The target was a DUF86 domain-containing protein from Betaproteobacteria, possibly just one domain of it: MNTRDIEQVRELNPQKADRAIALIKASLSDFRPFDPSVEYSPKELEPYDALADRFVRAVECALRYFRSHELAEFAEQSDTTRNLLNRMEKLGLISNATLWLEMRNVRNRITHDYLPEQQAAMFGEIQRRFGPELLRLTPTLTPSPD

The starting design was an 82-residue minibinder: HFFFHLLQHGDSKAAIIILIIQVVEDYFFQYAEDLEEFKEELGKAGPGEREQAKKAFRKNRAKDAEWLIEDLAELLELLERQ

Modelled complex:
């Protein structure tokens, strides 16, 4: 295994999280709030569909990054996502474990069957609370222990 | 940490195999938690809500499986180069 391959193995989960966060940042940069009174065309729905998909991916990648970080830092694996997030909060990697549990809950329940008001509420939470929390992460700038 | 020890000492095939195992373990860890949450949701749901919960669960399993396959493909290519 050459130097490039070693770096690739060590940085897999941080790099995936960085890329997912970059995509959410792009979606949020010019995001127009969802208006439940508007009948959107399929083309007009694309930024909203992209934000939802990018949010799902970013939460998943972040959680996998946290598990990798915990294993590397402490040689431990928390037995629940709640315990993992409590530890990440204590370490300062996230601002609030309860917020991340809410994000995971939303990630697990995203559906296209939402009523327009439910969609507006979901996108509002992503724009105001969940997005900024995700953008706080700097996975590849955190040194790997060793 | 045994994984990083293997990398540092040039046991690259063993390190990659351990990482493959960890990726698979992460998948099943997440699946087990999602399944328990799904069972709780079904216990509380009315008839229409049950179908919505099933659709969400299936969609999330499919996405997680796609991501697992992508991660394994990357690791298997890396392993083959050793």
């Amino acid at each position: 295994m050459n130097t490039r391959d070693i770096e690739q193995v060590r940085e897999l989960n941080p790099q995936k999280a960085d890329r997912a966060i970059a995509l959410i940042k792009a979606s949020l940069s010019d995001f127009r709030p969802f208006d439940p009174s508007v009948e959107y065309s399929p083309k007009e729905l694309e930024p909203y569909d992209a934000l939802a998909d990018r949010f799902v991916r970013a939460v998943e990648c972040a959680l996998r990054y946290f598990r990798s970080h915990e294993l590397a830092e402490f040689a431990e694996q928390s037995d629940t996502t709640r315990n993992l997030l409590n530890r990440m909060e204590k370490l300062g990697l996230i601002s609030n474990a309860t917020l991340w549990l809410e994000m995971r809950n939303v990630r697990n329940r995203i559906t296209h069957d939402y009523l327009p008001e439910q969609q507006a509420a979901m996108f509002g939470e992503i724009q105001r609370r969940f997005g900024p929390e995700l953008l706080r992460l700097t996975p590849t700038l955190t040194p790997s222990p060793d | 940490h045994f994984f990083f020890h293997l990398l540092q000492h040039g046991d690259s095939k063993a390190a990659i195999i351990i990482l493959i195992i960890q990726v698979v373990e992460d998948y099943f860890f997440q699946y087990a938690e999602d399944l328990e949450e799904f069972k709780e949701e079904l216990g509380k749901a009315g008839p229409g809500e049950r179908e919505q919960a099933k659709k969400a669960f299936r969609k999330n399993r499919a996405k997680d499986a796609e991501w697992l396959i992508e991660d394994l493909a990357e690791l298997l290519e890396l392993l083959e180069r050793q």

The site was mostly helical and rich in arginine. The binder's first helix lay against target Met1, Val9, Arg10 and Ala72. Its second ran past target Arg67 and the loop at Asp79 and Thr80 to Arg104, Arg107 and Asn108, while its third crossed target Arg57, Glu60, Arg64 and Lys16. All structures and binding effects here were model predictions, so experiments might show something different.

Each design made one change to the current lead, initially the starting design, and was compared with it.

## Design 1: position 75

The change was valine in place of Leu75, a third-helix residue that packed against target Leu12. With this change, predicted binding was comparable. The shorter valine only grazed Leu12, suggesting that this contact contributed little.

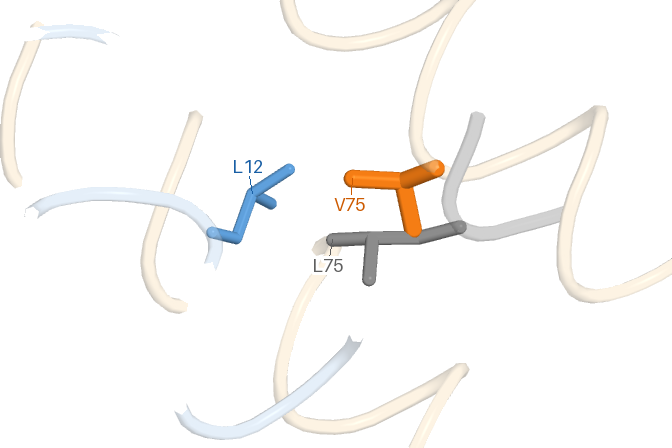
Valine in place of Leu75 beside target Leu12, with the old side chain gray, the new one orange and target residues blue. Dashes in these pictures mark polar contacts in a single prediction; the text follows the consensus of the predictions, so the two can differ.

## Design 2: position 29

Methionine went in place of Phe29, which rested on target Arg67, Asp79 and Thr80 from the second helix. Predicted affinity turned out about the same. Methionine reached Arg67 and Asp79 but not Thr80, so a flexible nonpolar chain apparently covered enough of the patch.

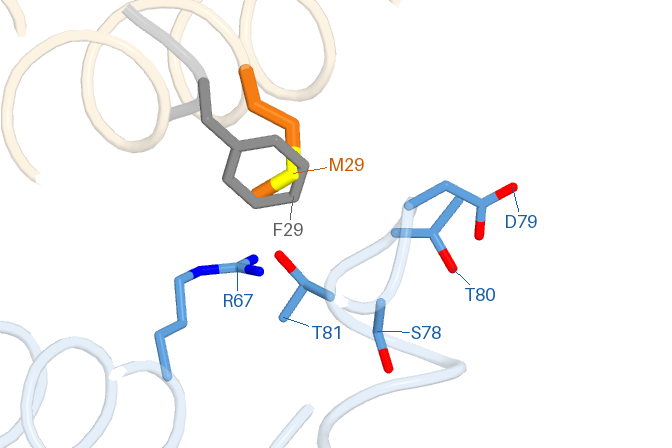
Methionine in place of Phe29, with target Arg67, Asp79 and Thr80.

## Design 3: position 7

This design had isoleucine in place of Leu7, which lay against target Met1, Val9 and Arg10 from the first helix. The change left modelled binding essentially unchanged. Isoleucine gave up Met1 but kept Val9 and Arg10, probably enough for an equally greasy side chain.

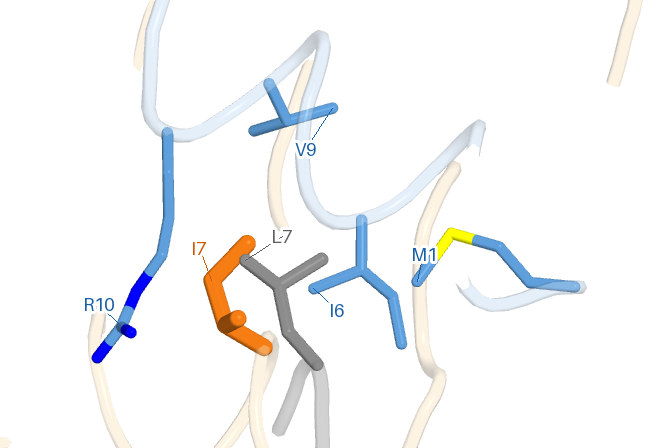
Isoleucine in place of Leu7, with target Met1, Val9 and Arg10.

## Design 4: position 67

Glutamate went in place of Trp67, whose ring spread from the third helix over target Val56, Arg57 and Glu60. The complex was predicted to form less readily. The binder could not be placed reliably, leaving the new contacts unknown. Plausibly, losing a broad packing surface and putting negative charge near target Glu60 both hurt.

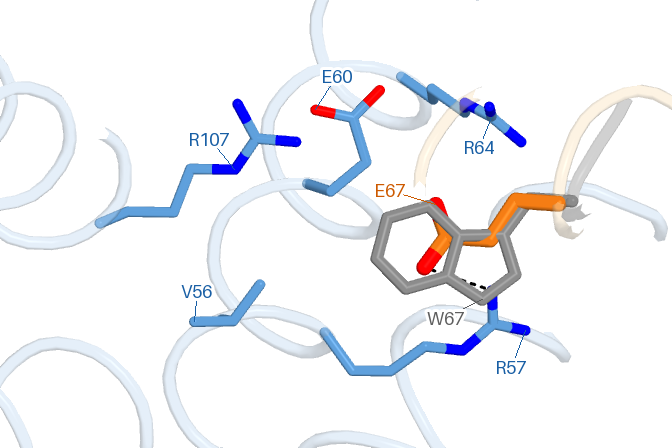
Glutamate in place of Trp67, with target Val56, Arg57 and Glu60.

## Design 5: position 1

The change was arginine in place of His1, at the binder's tip, which brushed target Leu71 and Ala75. Computed binding held. Arginine merely skimmed Leu71, likely too peripheral for its charge to matter.

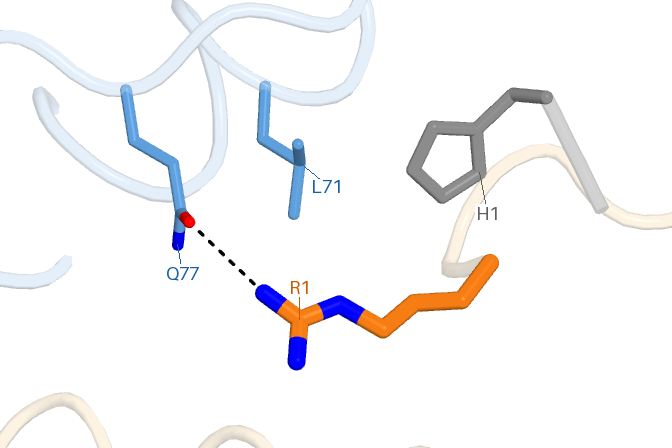
Arginine in place of His1 near target Leu71 and Gln77, with the old binder overlaid on the new pose.

## Design 6: position 78

Methionine went in place of Leu78, which packed on target Val9 from late in the third helix. Predicted affinity was maintained relative to the current lead. Methionine kept Val9 and added target Gln8, but the extra reach evidently bought nothing.

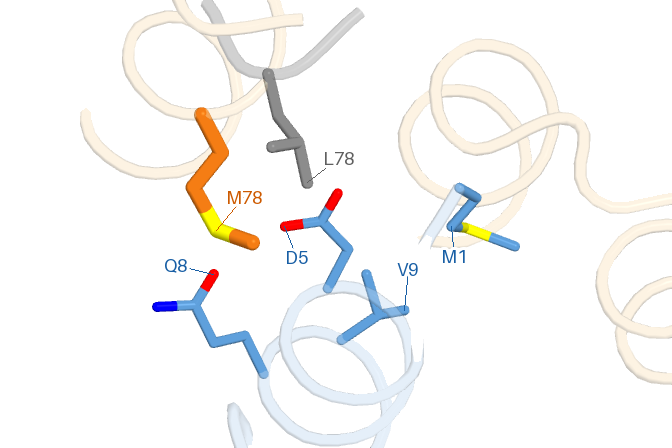
Methionine in place of Leu78, with target Gln8 and Val9.

## Design 7: position 81

This design had alanine in place of Arg81, which just grazed target Gln8 from the end of the third helix. With alanine there, binding was expected to be comparable. Alanine made no lasting contact, and there had seemingly been little to lose.

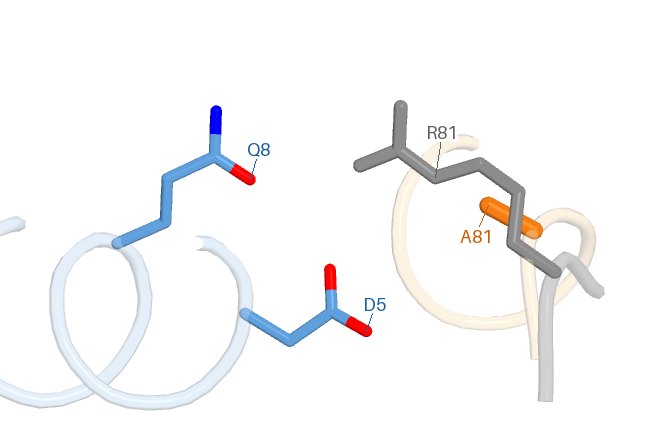
Alanine in place of Arg81, with target Asp5 and Gln8.

## Design 8: position 64

Glutamate went in place of Asp64, a third-helix residue that formed a salt bridge with target Arg107 but sat near the like charge of target Glu60. Computed affinity came out about level. Glutamate packed against Glu60 while keeping both the bridge and the repulsion, so the balance probably changed little.

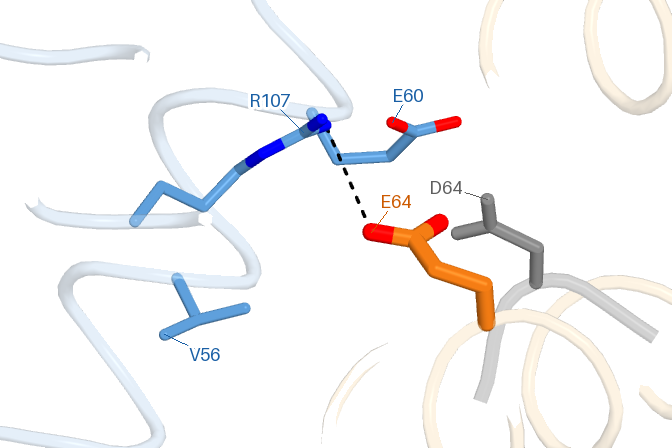
Glutamate in place of Asp64, with target Glu60 and Arg107.

## Design 9: position 78

The change was lysine in place of Leu78, the residue against target Val9. It left predicted binding much as it was. Lysine found no steady partner. Since leucine, methionine and lysine fared alike, packing from this position appeared dispensable.

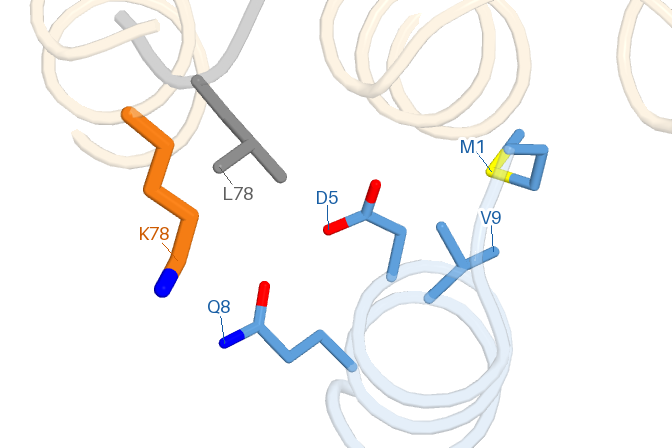
Lysine in place of Leu78, with target Asp5, Gln8 and Val9.

## Design 10: position 34

Asparagine went in place of Asp34, which formed salt bridges from the second helix to target Arg104 and Arg107. The modelled complex formed more readily, and this design became the current lead.

Asparagine hydrogen-bonded to target Arg104 and Asn108. An amide can donate as well as accept hydrogen bonds, which may have suited that pair, and it may also have eased charge crowding beside binder Glu33 and Glu37. Elsewhere, binder Asp26 gained a salt bridge to target Arg64, so the benefit need not have been purely local.

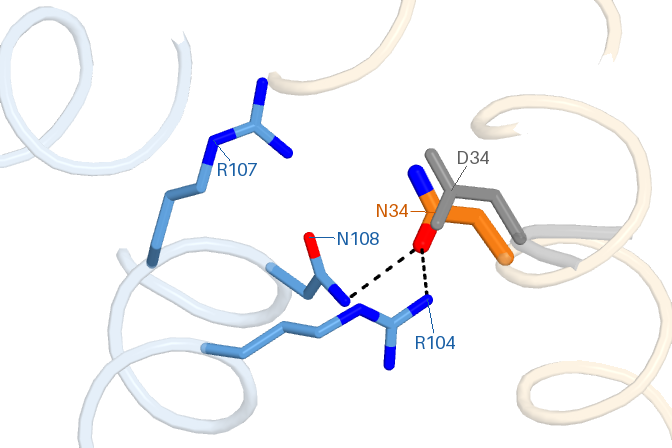
Asparagine in place of Asp34, with target Arg104, Arg107 and Asn108.

## Design 11: position 74

This design had arginine in place of Glu74, the third-helix salt-bridge partner of target Lys16. Predicted binding worsened. Arginine only brushed target Gln8, and reversing the charge had likely turned attraction to Lys16 into repulsion.

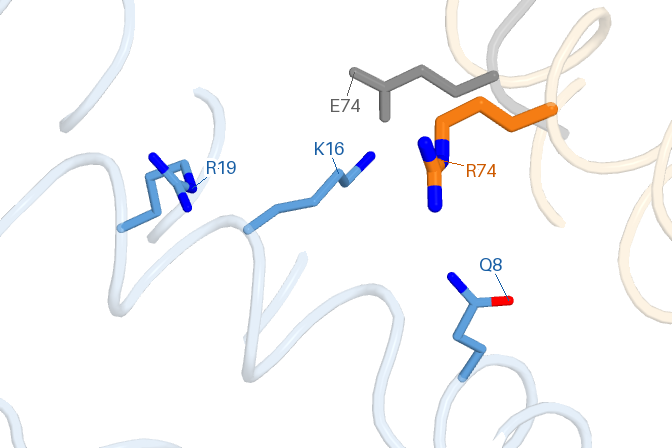
Arginine in place of Glu74, with target Gln8, Lys16 and Arg19.

## Design 12: position 25

Isoleucine went in place of Glu25, a second-helix residue with no stable target contact. Computed affinity decreased against the current lead. Isoleucine had no stable contact either, so its contacts did not explain the drop. Its branched side chain may have suited the helix less well, or the negative charge may have helped from a distance.

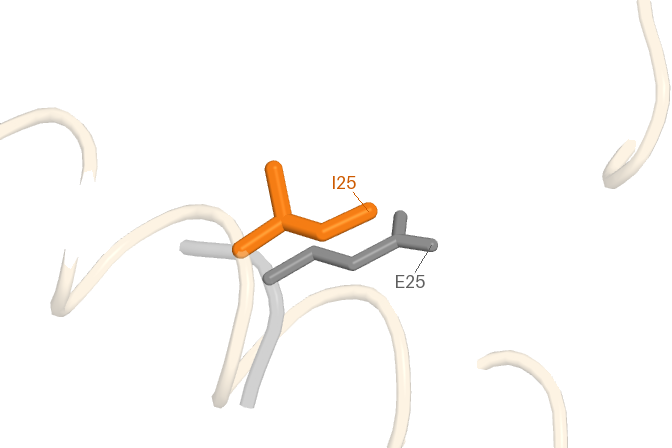
Isoleucine in place of Glu25, with no target residue near enough to draw.

## Design 13: position 26

The change was phenylalanine in place of Asp26, which packed against target Arg64 and Arg67 from the second helix and formed salt bridges with them. With this change, binding was predicted to be far better, and the design became the current lead, keeping Asn34.

The ring packed on target Leu63, Arg64 and Arg67. Arginine offers a flat, charged head and a nonpolar stem, and both can lie favorably against an aromatic ring. Binder Glu25 also took up a salt bridge with Arg67, so the design apparently gained packing while still pairing that charge.

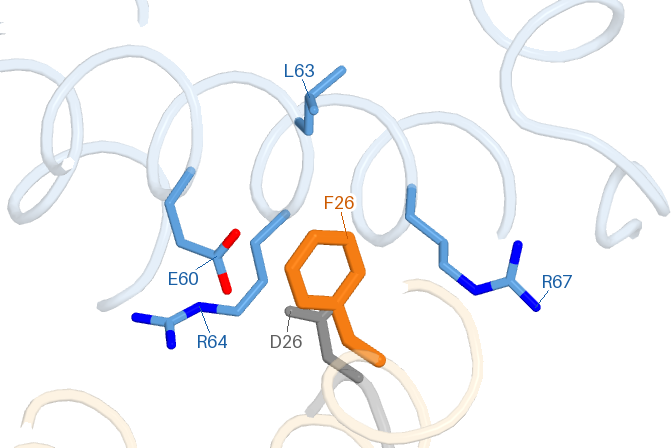
Phenylalanine in place of Asp26, with target Leu63, Arg64 and Arg67.

## Design 14: position 26

Leucine went in place of Phe26, the ring against target Leu63, Arg64 and Arg67. Predicted affinity turned out much lower. Leucine reached only Arg67. Binder Glu25 lost its salt bridge, and binder Gln30 its hydrogen bonds to target Thr81 and Arg104. Being nonpolar was seemingly not enough here without the ring's size and flat shape.

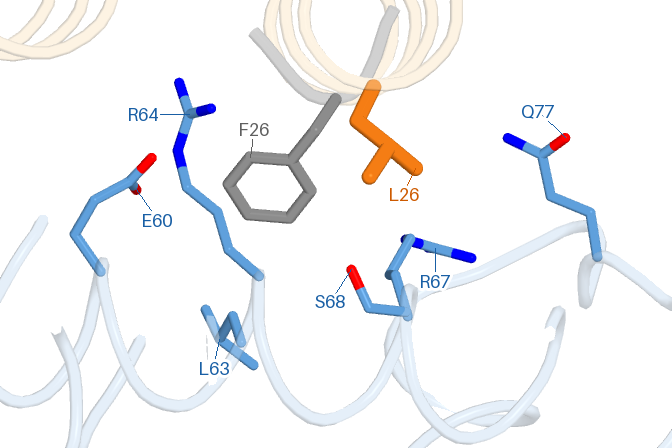
Leucine in place of Phe26, with target Leu63, Arg64 and Arg67.

## Design 15: position 56

This design had glutamate in place of Ala56, a third-helix residue in faint contact with target Arg109 and Thr111. The change strengthened modelled binding and joined Phe26 and Asn34 in the current lead.

Glutamate packed on Thr111, and binder Gln52 gained a hydrogen bond to target Asp113. No salt bridge to Arg109 appeared, so the likelier explanation was a longer side chain seating this end of the helix against the target loop.

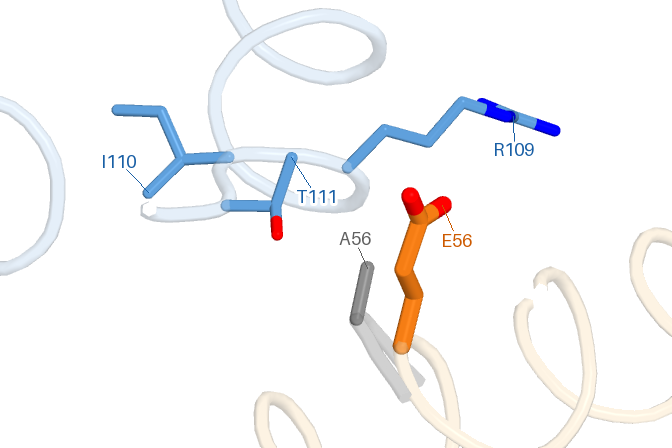
Glutamate in place of Ala56, with target Arg109, Ile110 and Thr111.

## Design 16: position 63

Arginine went in place of Lys63, which lightly touched target Asp53 from the third helix. The complex was computed to form less readily. Arginine packed on target Val56 but brought its charge near target Arg107. That repulsion may have unseated the helix, since binder Gln52, Glu56 and Asn60 lost their contacts with target Asp113, Thr111 and Ile110, respectively.

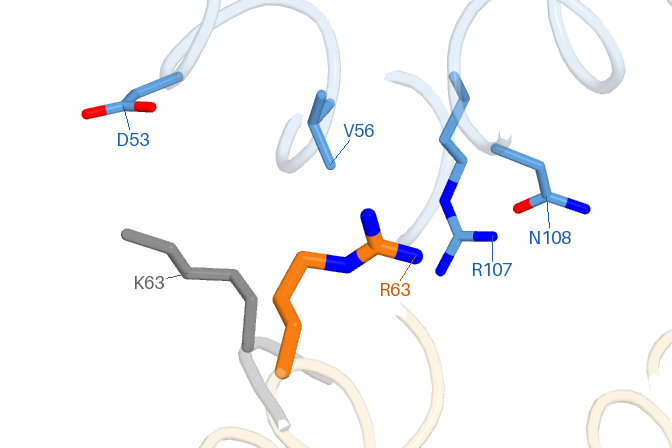
Arginine in place of Lys63, with target Asp53, Val56 and Arg107.

## Design 17: position 25

The change was proline in place of Glu25, by now salt-bridged to target Arg67. Predicted binding worsened sharply. Proline made no lasting contact, and binder Ala15, Leu19 and Val23 lost their packing on the target. Like isoleucine, it removed the charge, but it also lacks the backbone hydrogen a helix needs and probably distorted this one.

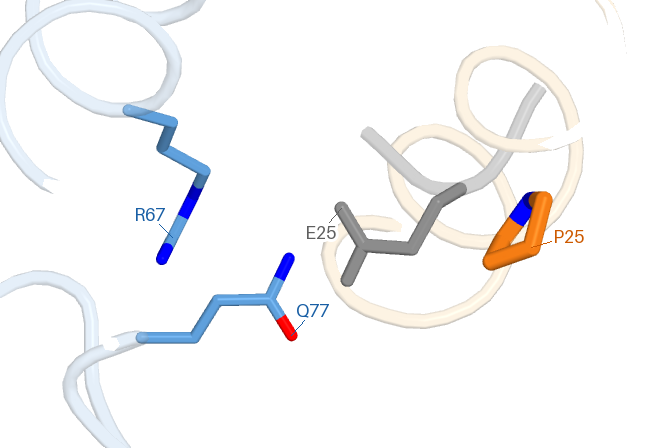
Proline in place of Glu25, with target Arg67 and Gln77.

## What the predictions favored

The best overall was design 15, which carried Phe26, Asn34 and Glu56: HFFFHLLQHGDSKAAIIILIIQVVEFYFFQYAENLEEFKEELGKAGPGEREQAKKEFRKNRAKDAEWLIEDLAELLELLERQ

It was predicted to bind far better than the starting design, with a confidently modelled interface.

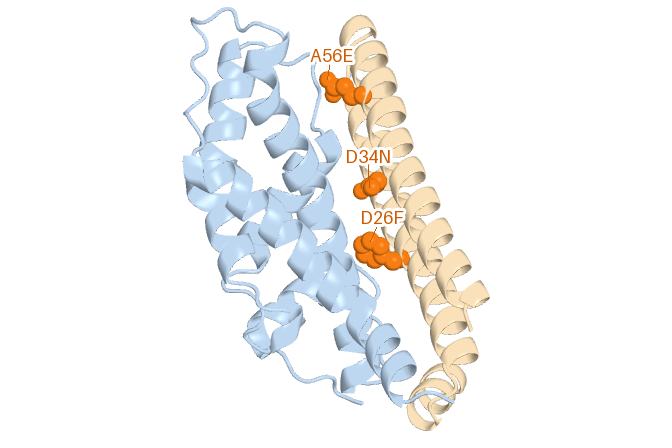
The final complex, with the target pale blue, the binder pale orange and the changed side chains as orange spheres.

Above all, the predictions favored an aromatic ring at binder position 26, against target Leu63, Arg64 and Arg67. They also favored a neutral amide at 34 for target Arg104 and Asn108, and glutamate's longer reach at 56 for target Thr111. Worth keeping were binder Trp67 over target Arg57, Glu74 opposite target Lys16, and Glu25 beside target Arg67. Binder Gln30, Glu33, Glu37 and Asn60 supplied further polar contacts, though they were never varied.

Binder position 29 accepted either large nonpolar residue tried, 64 accepted either acid, and 1, 7, 75, 78 and 81 tolerated their changes. The predictions argued against leucine at 26, glutamate at 67, arginine at 63 or 74 near the target's positive charges, and isoleucine or especially proline at 25. Despite the site's many arginines, they did not always favor an acid: at 26 and 34, well-fitted neutral side chains did better than salt bridges.